Client: An arginine on the target's last helix stands out, with a binder tyrosine lying against it. The target is a Nudix hydrolase domain-containing protein from Burkholderia ubonensis, and the binder is a 66-residue minibinder.

Target: MSIRQIATGHMSPKQMDCAFLWLYCMDGRPYKKYLGEGVPSTMPMVLALLRWDGRFGTMGGKLDPGESLHEALSRESCEEANFWLPKDAELEALGTFQDGDWHIHSFALEVSYAELVEARAKASSSSSQASPECAGWVIAPMGDYRPEEDGPRGVDAFLANHFASTAKLEFEVLLSKIRARALVSLT

Starting binder: DDIEYILIAVVSKAANKVGKNFDDLPETKTKTYKLKLKDGSKIEIDVDIIKEGDGASLEGTVRRKN

This is the structural model for those sequences.
Amino acid sequence: MSIRQIATGHMSPKQMDCAFLWLYCMDGRPYKKYLGEGVPSTMPMVLALLRWDGRFGTMGGKLDPGESLHEALSRESCEEANFWLPKDAELEALGTFQDGDWHIHSFALEVSYAELVEARAKASSSSSQASPECAGWVIAPMGDYRPEEDGPRGVDAFLANHFASTAKLEFEVLLSKIRARALVSLT
Amino acid sequence: DDIEYILIAVVSKAANKVGKNFDDLPETKTKTYKLKLKDGSKIEIDVDIIKEGDGASLEGTVRRKN
């Protein structure tokens, strides 16, 4: 089996660049009432936005002229989600993805579950310039639900939705990084 | 499926490293990642890196399992 990517950070020769940020946590607390016996009490979770066109995405957008990727992330996260990106944040590069001539530069930032819940609340109460395309903010599971069901639950249910542009590929890289941590021996 | 997650994660890591070190990148390069899974099995992933214009493309392939 094989997959392809382009070099991370490769800027568009046509200056058609976007930057996006996925906030996630590793200590998410799913609602226990719907979990079966043996399901972990915590799981990874991600903040996503539901667009008015019914597709999922995250905070971000087009670079302004002269902006660095970090500057664009800081501006977009503040404008769209009331999220103040720390200057020293340890951003994880998910990669650079292509959508036609657009180069989509995607990043992740690990926060605590409490910080993720706060971020959703601030994004939802928006007193700043919220994106006119945003219908709402959700915390989505990145883990599996174990019980037998008549359809997908957990991350598989989230992945069954439609995503904007390259957002599904970006999220799948984040998910793969998290899952690979659990599969590989450190020694 | 588990192998696919590892493959995606490895290629992403390689793409990040290429992005950081692009000026020193040769026209072609292959880097092999040898990984031991928690179940004791071993895999190897070859990442082929090819300069294309002012960028690069990466292709990861699972070549061997133990």
């Amino acid at each position: 089996m094989s997959i392809r990517q382009i070099a991370t950070g490769h800027m568009s020769p046509k200056q058609m660049d976007c930057a996006f940020l996925w906030l996630y946590c590793m200590d998410g607390r799913p609602y226990k009432k719907y979990l079966g016996e043996g399901v972990p009490s915590t799981m990874p979770m991600v903040l996503a936005l539901l667009r008015w066109d019914g597709r999922f995405g995250t905070m971000g957008g087009k670079l302004d002229p002269g902006e660095s990727l970090h500057e664009a992330l800081s501006r977009e996260s503040c404008e769209e989600a009331n999220f103040w990106l720390p200057k020293d944040a340890e951003l994880e590069a998910l990669g650079t993805f292509q959508d036609g001539d657009w180069h989509i530069h995607s990043f992740a930032l690990e926060v605590s579950y409490a910080e993720l819940v706060e971020a959703r609340a601030k994004a939802s109460s928006s007193s700043s310039q919220a994106s006119p395309e945003c219908a709402g903010w959700v915390i989505a599971p990145m883990g599996d639900y174990r019980p037998e069901e008549d359809g997908p639950r957990g991350v598989d249910a989230f992945l069954a939705n439609h995503f904007a542009s390259t957002a599904k590929l970006e999220f799948e890289v984040l998910l793969s990084k998290i899952r690979a941590r659990a599969l590989v021996s450190l020694t | 499926d588990d192998i696919e997650y590892i493959l995606i994660a490895v290629v992403s890591k390689a793409a990040n490293k290429v992005g950081k070190n692009f000026d020193d990148l040769p026209e072609t390069k292959t880097k092999t990642y040898k990984l031991k899974l928690k179940d004791g099995s071993k895999i190897e992933i070859d990442v082929d890196i090819i300069k294309e214009g002012d960028g690069a493309s990466l292709e990861g392939t699972v070549r061997r399992k133990n």

Consultant: That pair is target R179 and binder Y5. The binder's helix lies against the target's, while its strands pair with the target's two ends. All structures and outcomes here are computed predictions of the interface, not measurements.

Client: Does I8→Q + G60→H improve recognition of the target?

Consultant: No, predicted recognition worsens greatly, and no reliable complex emerges. Binder I8 normally touches target I3, V173 and S176, while binder G60 pairs backbones with target I3. Either added polarity or added bulk could be responsible.

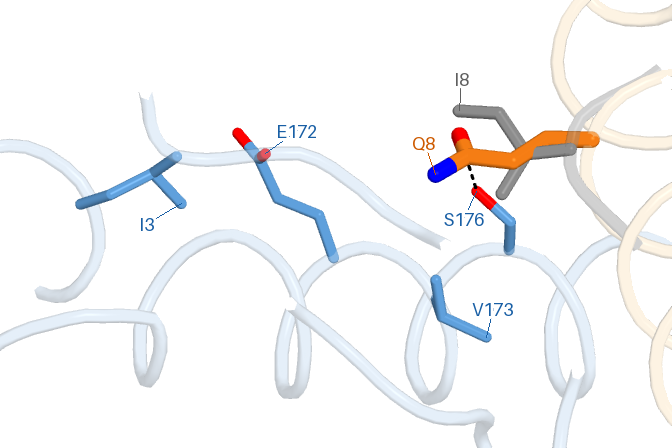
Binder I8→Q near target I3, V173 and S176, with the old side chain gray, the new one orange and target residues blue. Throughout, dashed lines are the polar contacts of just the one model drawn; the text counts only contacts that most of the models share.

Client: Would I8→T + N16→E + I49→V + G55→N bind any differently?

Consultant: Yes, more strongly in the prediction, so this mutant becomes the reference. Binder T8 keeps the isoleucine's neighbors. Binder E16 has fewer hydrogen bonds than the asparagine but retains a backbone bond to target T8, and binder V49 has no lasting target contact. Binder N55 and D54 now engage target H10, which may help, though no substitution is isolated.

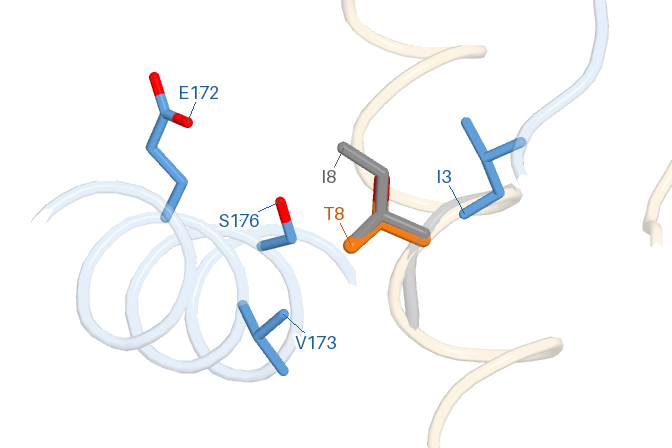
Binder I8→T near target I3, V173 and S176.

Client: Summarise the binding consequence of L7→V + V18→T.

Consultant: Greatly reduced predicted binding. The shorter binder V7 keeps target M1 but loses S2 and I3, while binder T18 settles against target A7. With gains elsewhere too, the contacts offer no clear explanation.

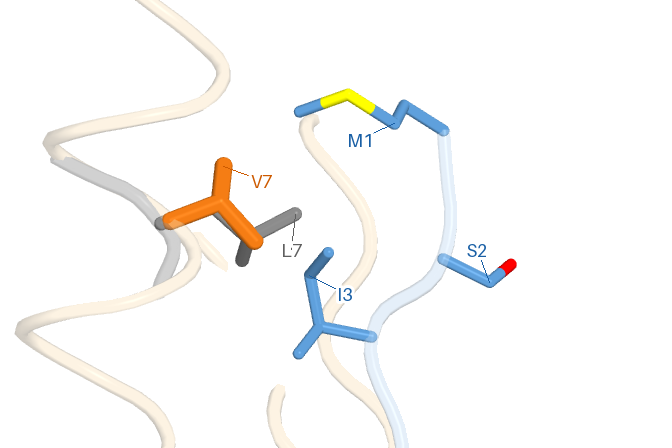
Binder L7→V near target M1, S2 and I3.

Client: How does E16→K + L37→Y + S57→D + E59→R change affinity?

Consultant: It probably lowers it sharply, by prediction. Binder K16 and D57 form salt bridges with target E92 and R4, and binder Y37 touches target V184. However, binder positions 16 and 59 lose their hydrogen bonds to target T8 and S2, and binder K38 loses target A182 and V184. The new charge pairs apparently cannot compensate.

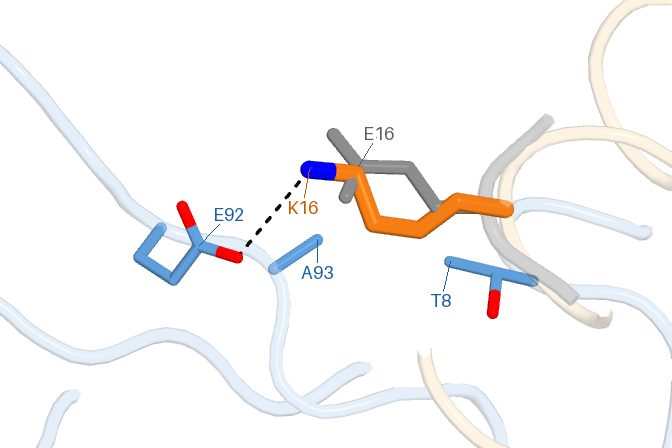
Binder E16→K near target T8, E92 and A93.

Client: Does E16→G + K36→R + L37→V + K38→R improve recognition?

Consultant: No, modelled recognition worsens. Binder G16 loses target A93, and binder V37 only grazes target L183. Both arginines preserve backbone pairing, but binder R38 trades side-chain packing against target A182 and V184 for a hydrogen bond to A182. Thinner packing may be the cost.

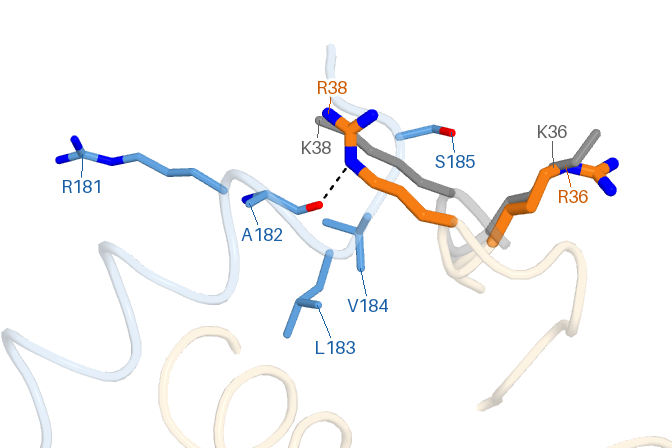
Binder K38→R and K36→R beside target R181 through S185.

Client: Would A15→H + N55→H bind differently from the reference?

Consultant: Yes, far more weakly in the model. Binder H15 adds a hydrogen bond to target I6, and binder H55 moves from target H10 to R4 and I6. Binder A56 loses its backbone bond with target A7, suggesting that the rings disturb the strand pairing.

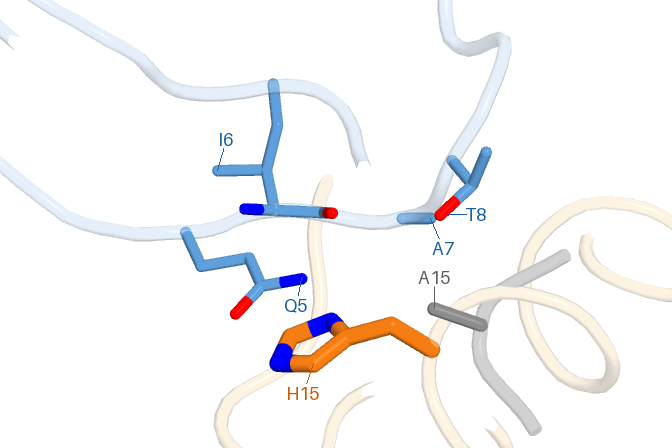
Binder A15→H beside target Q5 through T8.

Client: What is the binding consequence of D2→Q + A9→M?

Consultant: Much reduced computed binding. Binder Q2 still touches target L183, and binder M9 reaches target A180 as well as K177. Methionine may crowd the two helices, but the contacts show no loss to explain the drop.

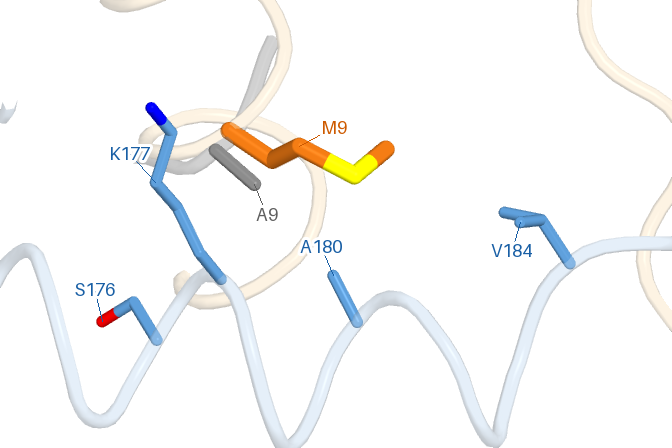
Binder A9→M near target S176, K177 and A180.

Client: How does T8→S + E16→Y + A56→M + L58→F change affinity?

Consultant: Expected affinity falls steeply, with no dependable binding arrangement. Binder position 8 loses a methyl group, while larger side chains replace binder E16, A56 and L58, whose backbones bond to target T8, A7 and Q5. Crowding is plausible but unproven.

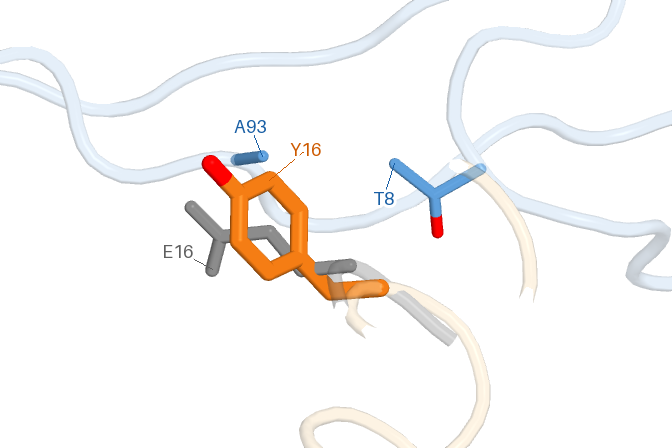
Binder E16→Y near target T8 and A93.

Client: Does A56→F + L58→I improve recognition?

Consultant: No, predicted recognition is far worse, and the binder has no clear placement. In the reference, both binder positions pair with the target backbone, and binder L58 rests against target Q5 and I6. A large ring or a branch nearer the backbone may spoil that fit.

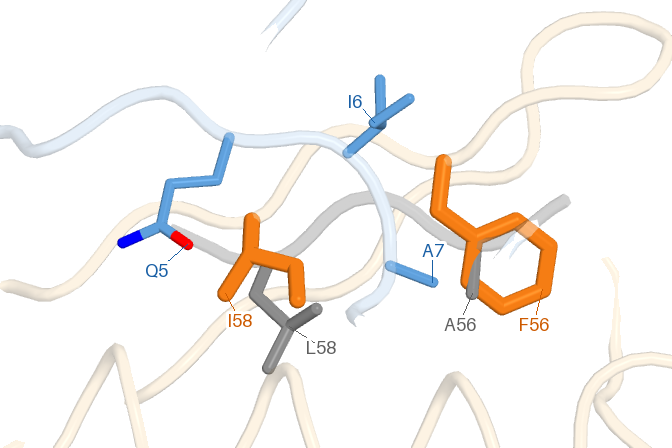
Binder L58→I and A56→F beside target Q5, I6 and A7.

Client: Would Y5→R + E16→D + N55→G + E59→T bind any differently?

Consultant: Yes, it is predicted to bind much more weakly, without a trustworthy complex. In the reference, these binder positions contact target R179, T8, H10 and S2, respectively. Arginine beside target R179 could be repelled, but the blame cannot be divided.

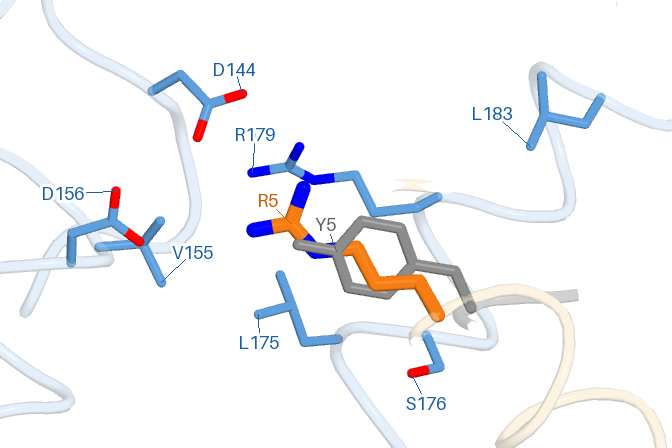
Binder Y5→R near target L175, S176 and R179.

Client: Summarise the binding consequence of A15→L + G60→M.

Consultant: Severely reduced modelled binding, with no settled pose. Binder A15 and G60 are tiny residues that form backbone bonds with target T8 and I3. Larger side chains may hold those backbones apart.

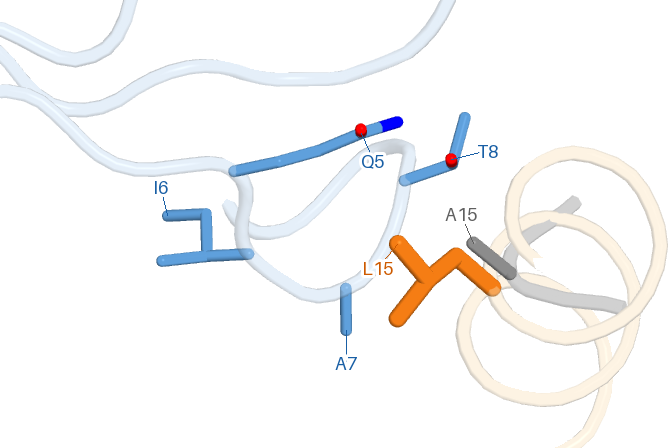
Binder A15→L beside target Q5 through T8.

Client: How does T8→I + G60→A change affinity?

Consultant: It probably lowers it a great deal, according to the model. Both binder positions keep their partners, including target I3, but binder E16 loses its bond to target T8. Even one methyl at binder position 60 may shift the fit, though the restored isoleucine could also contribute.

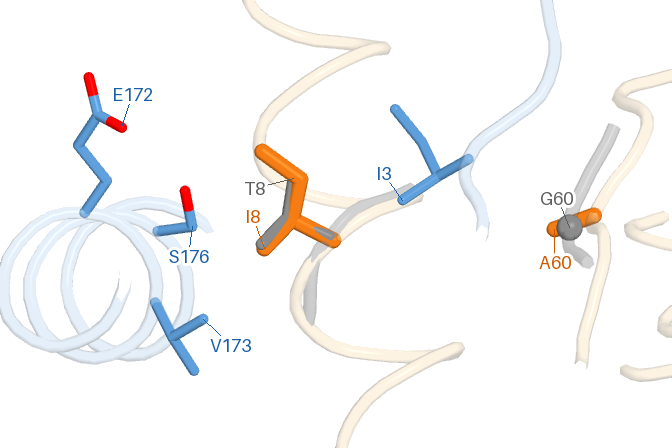
Binder T8→I and G60→A near target I3, V173 and S176.

Client: Does E4→I + S12→D improve recognition?

Consultant: No, computed recognition deteriorates badly, and no convincing complex forms. Binder E4 normally touches target M1, and binder S12 hydrogen-bonds to the backbone of target L94. Aspartate lacks serine's hydroxyl donor and may place a charge in a poorly hydrated spot.

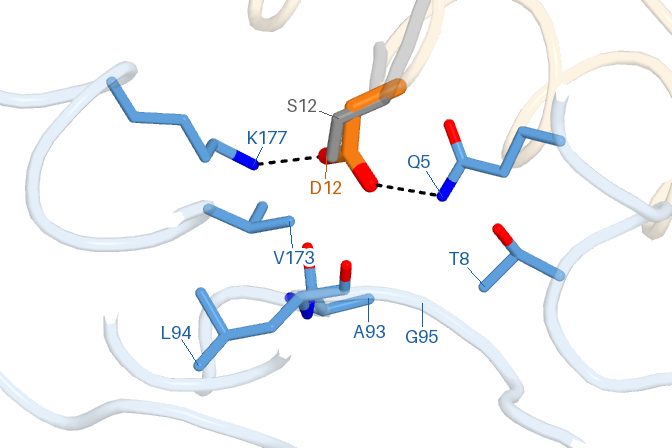
Binder S12→D near target A93, L94 and G95.

Client: Would D2→E + L35→V + K38→Y + G60→Q bind any differently?

Consultant: Yes, far more weakly by prediction, and its position is uncertain. Binder D2, L35 and K38 normally border target L183 or V184, and binder G60 pairs with target I3. Replacing the lysine's flexible chain or enlarging the glycine could each hurt.

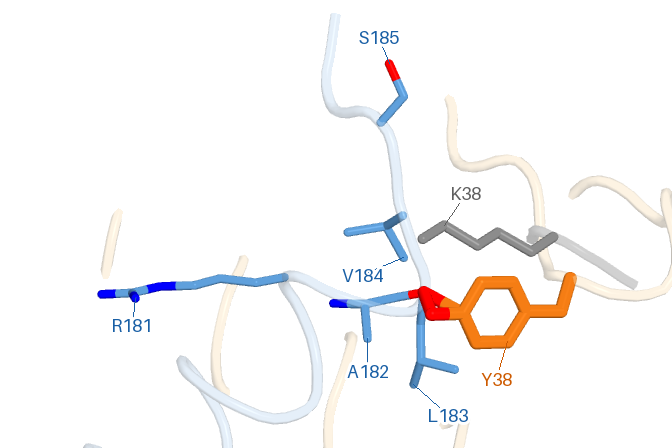
Binder K38→Y beside target R181 through S185.

Client: What is the binding consequence of A9→S + L37→R?

Consultant: Greatly reduced expected binding. Binder S9 only brushes target K177, where alanine sits snugly, and binder R37 stays peripheral, like the leucine. Binder E16 also loses its bond to target T8. A hydroxyl may suit this helix contact less well than a plain methyl.

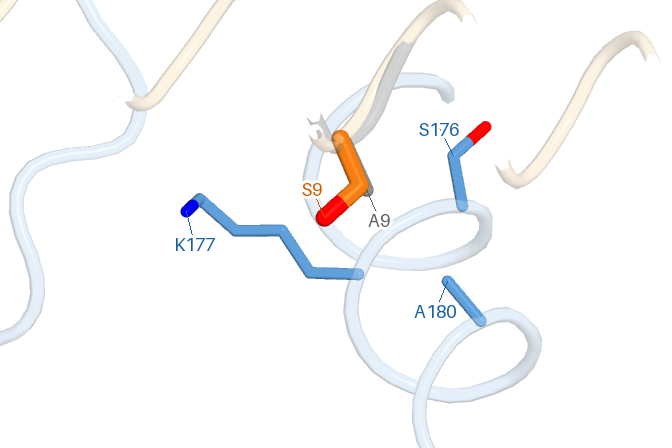
Binder A9→S near target S176, K177 and A180.

Client: How does Y5→R + N55→S change affinity?

Consultant: Predicted affinity drops substantially. Binder R5 hydrogen-bonds to target E172 and S176 but abandons R179, and binder K38 loses target V184. Since binder S55 still touches target H10, the missing tyrosine is the likelier cause.

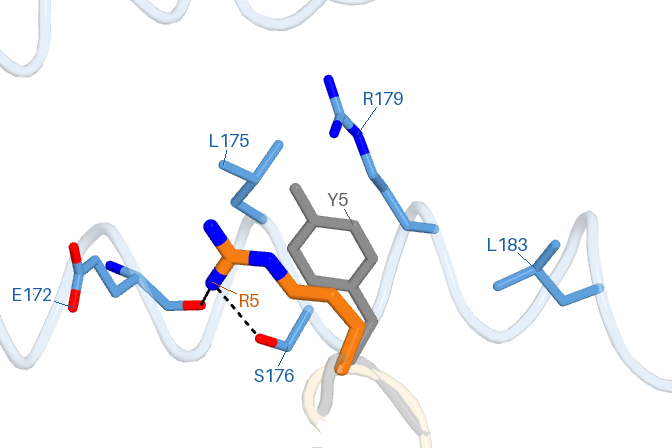
Binder Y5→R near target E172, S176 and R179.

Client: Does L7→R + S57→V improve recognition?

Consultant: Yes, modelled recognition improves, and this mutant becomes the reference. Binder R7 gives up target M1, S2 and I3, so those leucine contacts appear dispensable. Binder V57 rests against target R4, which serine does not, and binder Y5, V18 and L35 gain target L175, A7 and V184. Valine favors strands and may steady the pairing, but the two substitutions cannot be separated.

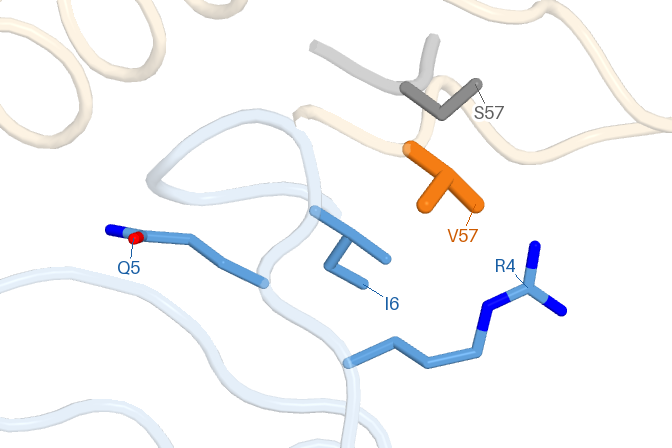
Binder S57→V near target R4, Q5 and I6.

Client: Which design is best overall?

Consultant: That last mutant, carrying L7→R + I8→T + N16→E + I49→V + G55→N + S57→V. It is predicted to bind far better than the start, with a confidently modelled interface.

Final binder: DDIEYIRTAVVSKAAEKVGKNFDDLPETKTKTYKLKLKDGSKIEIDVDVIKEGDNAVLEGTVRRKN

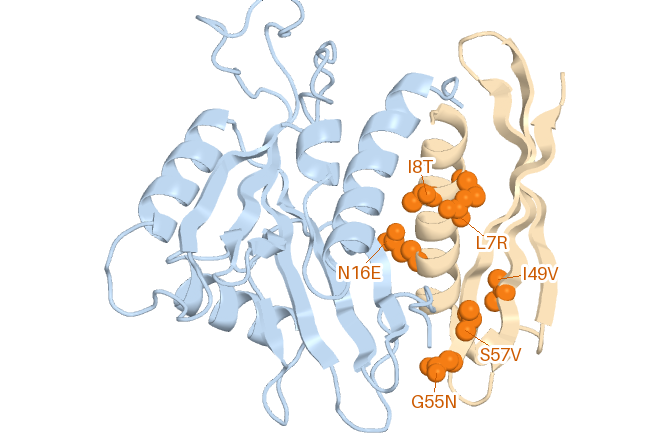
The whole final complex, with the target pale blue, the binder pale orange and side chains differing from the start as orange spheres.

Client: What does this target want from a binder?

Consultant: Every mutant combines substitutions, so single-position preferences are inferences. Along the target helix, the predictions favor tyrosine at binder position 5 against target L175, S176 and R179, threonine at 8 against target V173 and S176, and alanine at 9 against target K177. Binder position 12 suits a small hydroxyl for the backbone of target L94.

They also favor backbone pairing at both ends of the target. Binder A15, A56 and L58 bond to target T8, A7 and Q5, with binder V57 against target R4 and binder D54 reaching target H10. Binder K36 and K38 pair with target S185 and L183, while binder I6 and the long chain of K38 cover target L183 and V184.

The predictions argue against added bulk at binder positions 9, 15, 56 and 60, and against arginine at 5 or aspartate at 12. Avoid trading existing backbone bonds and close packing for new salt bridges or side-chain hydrogen bonds.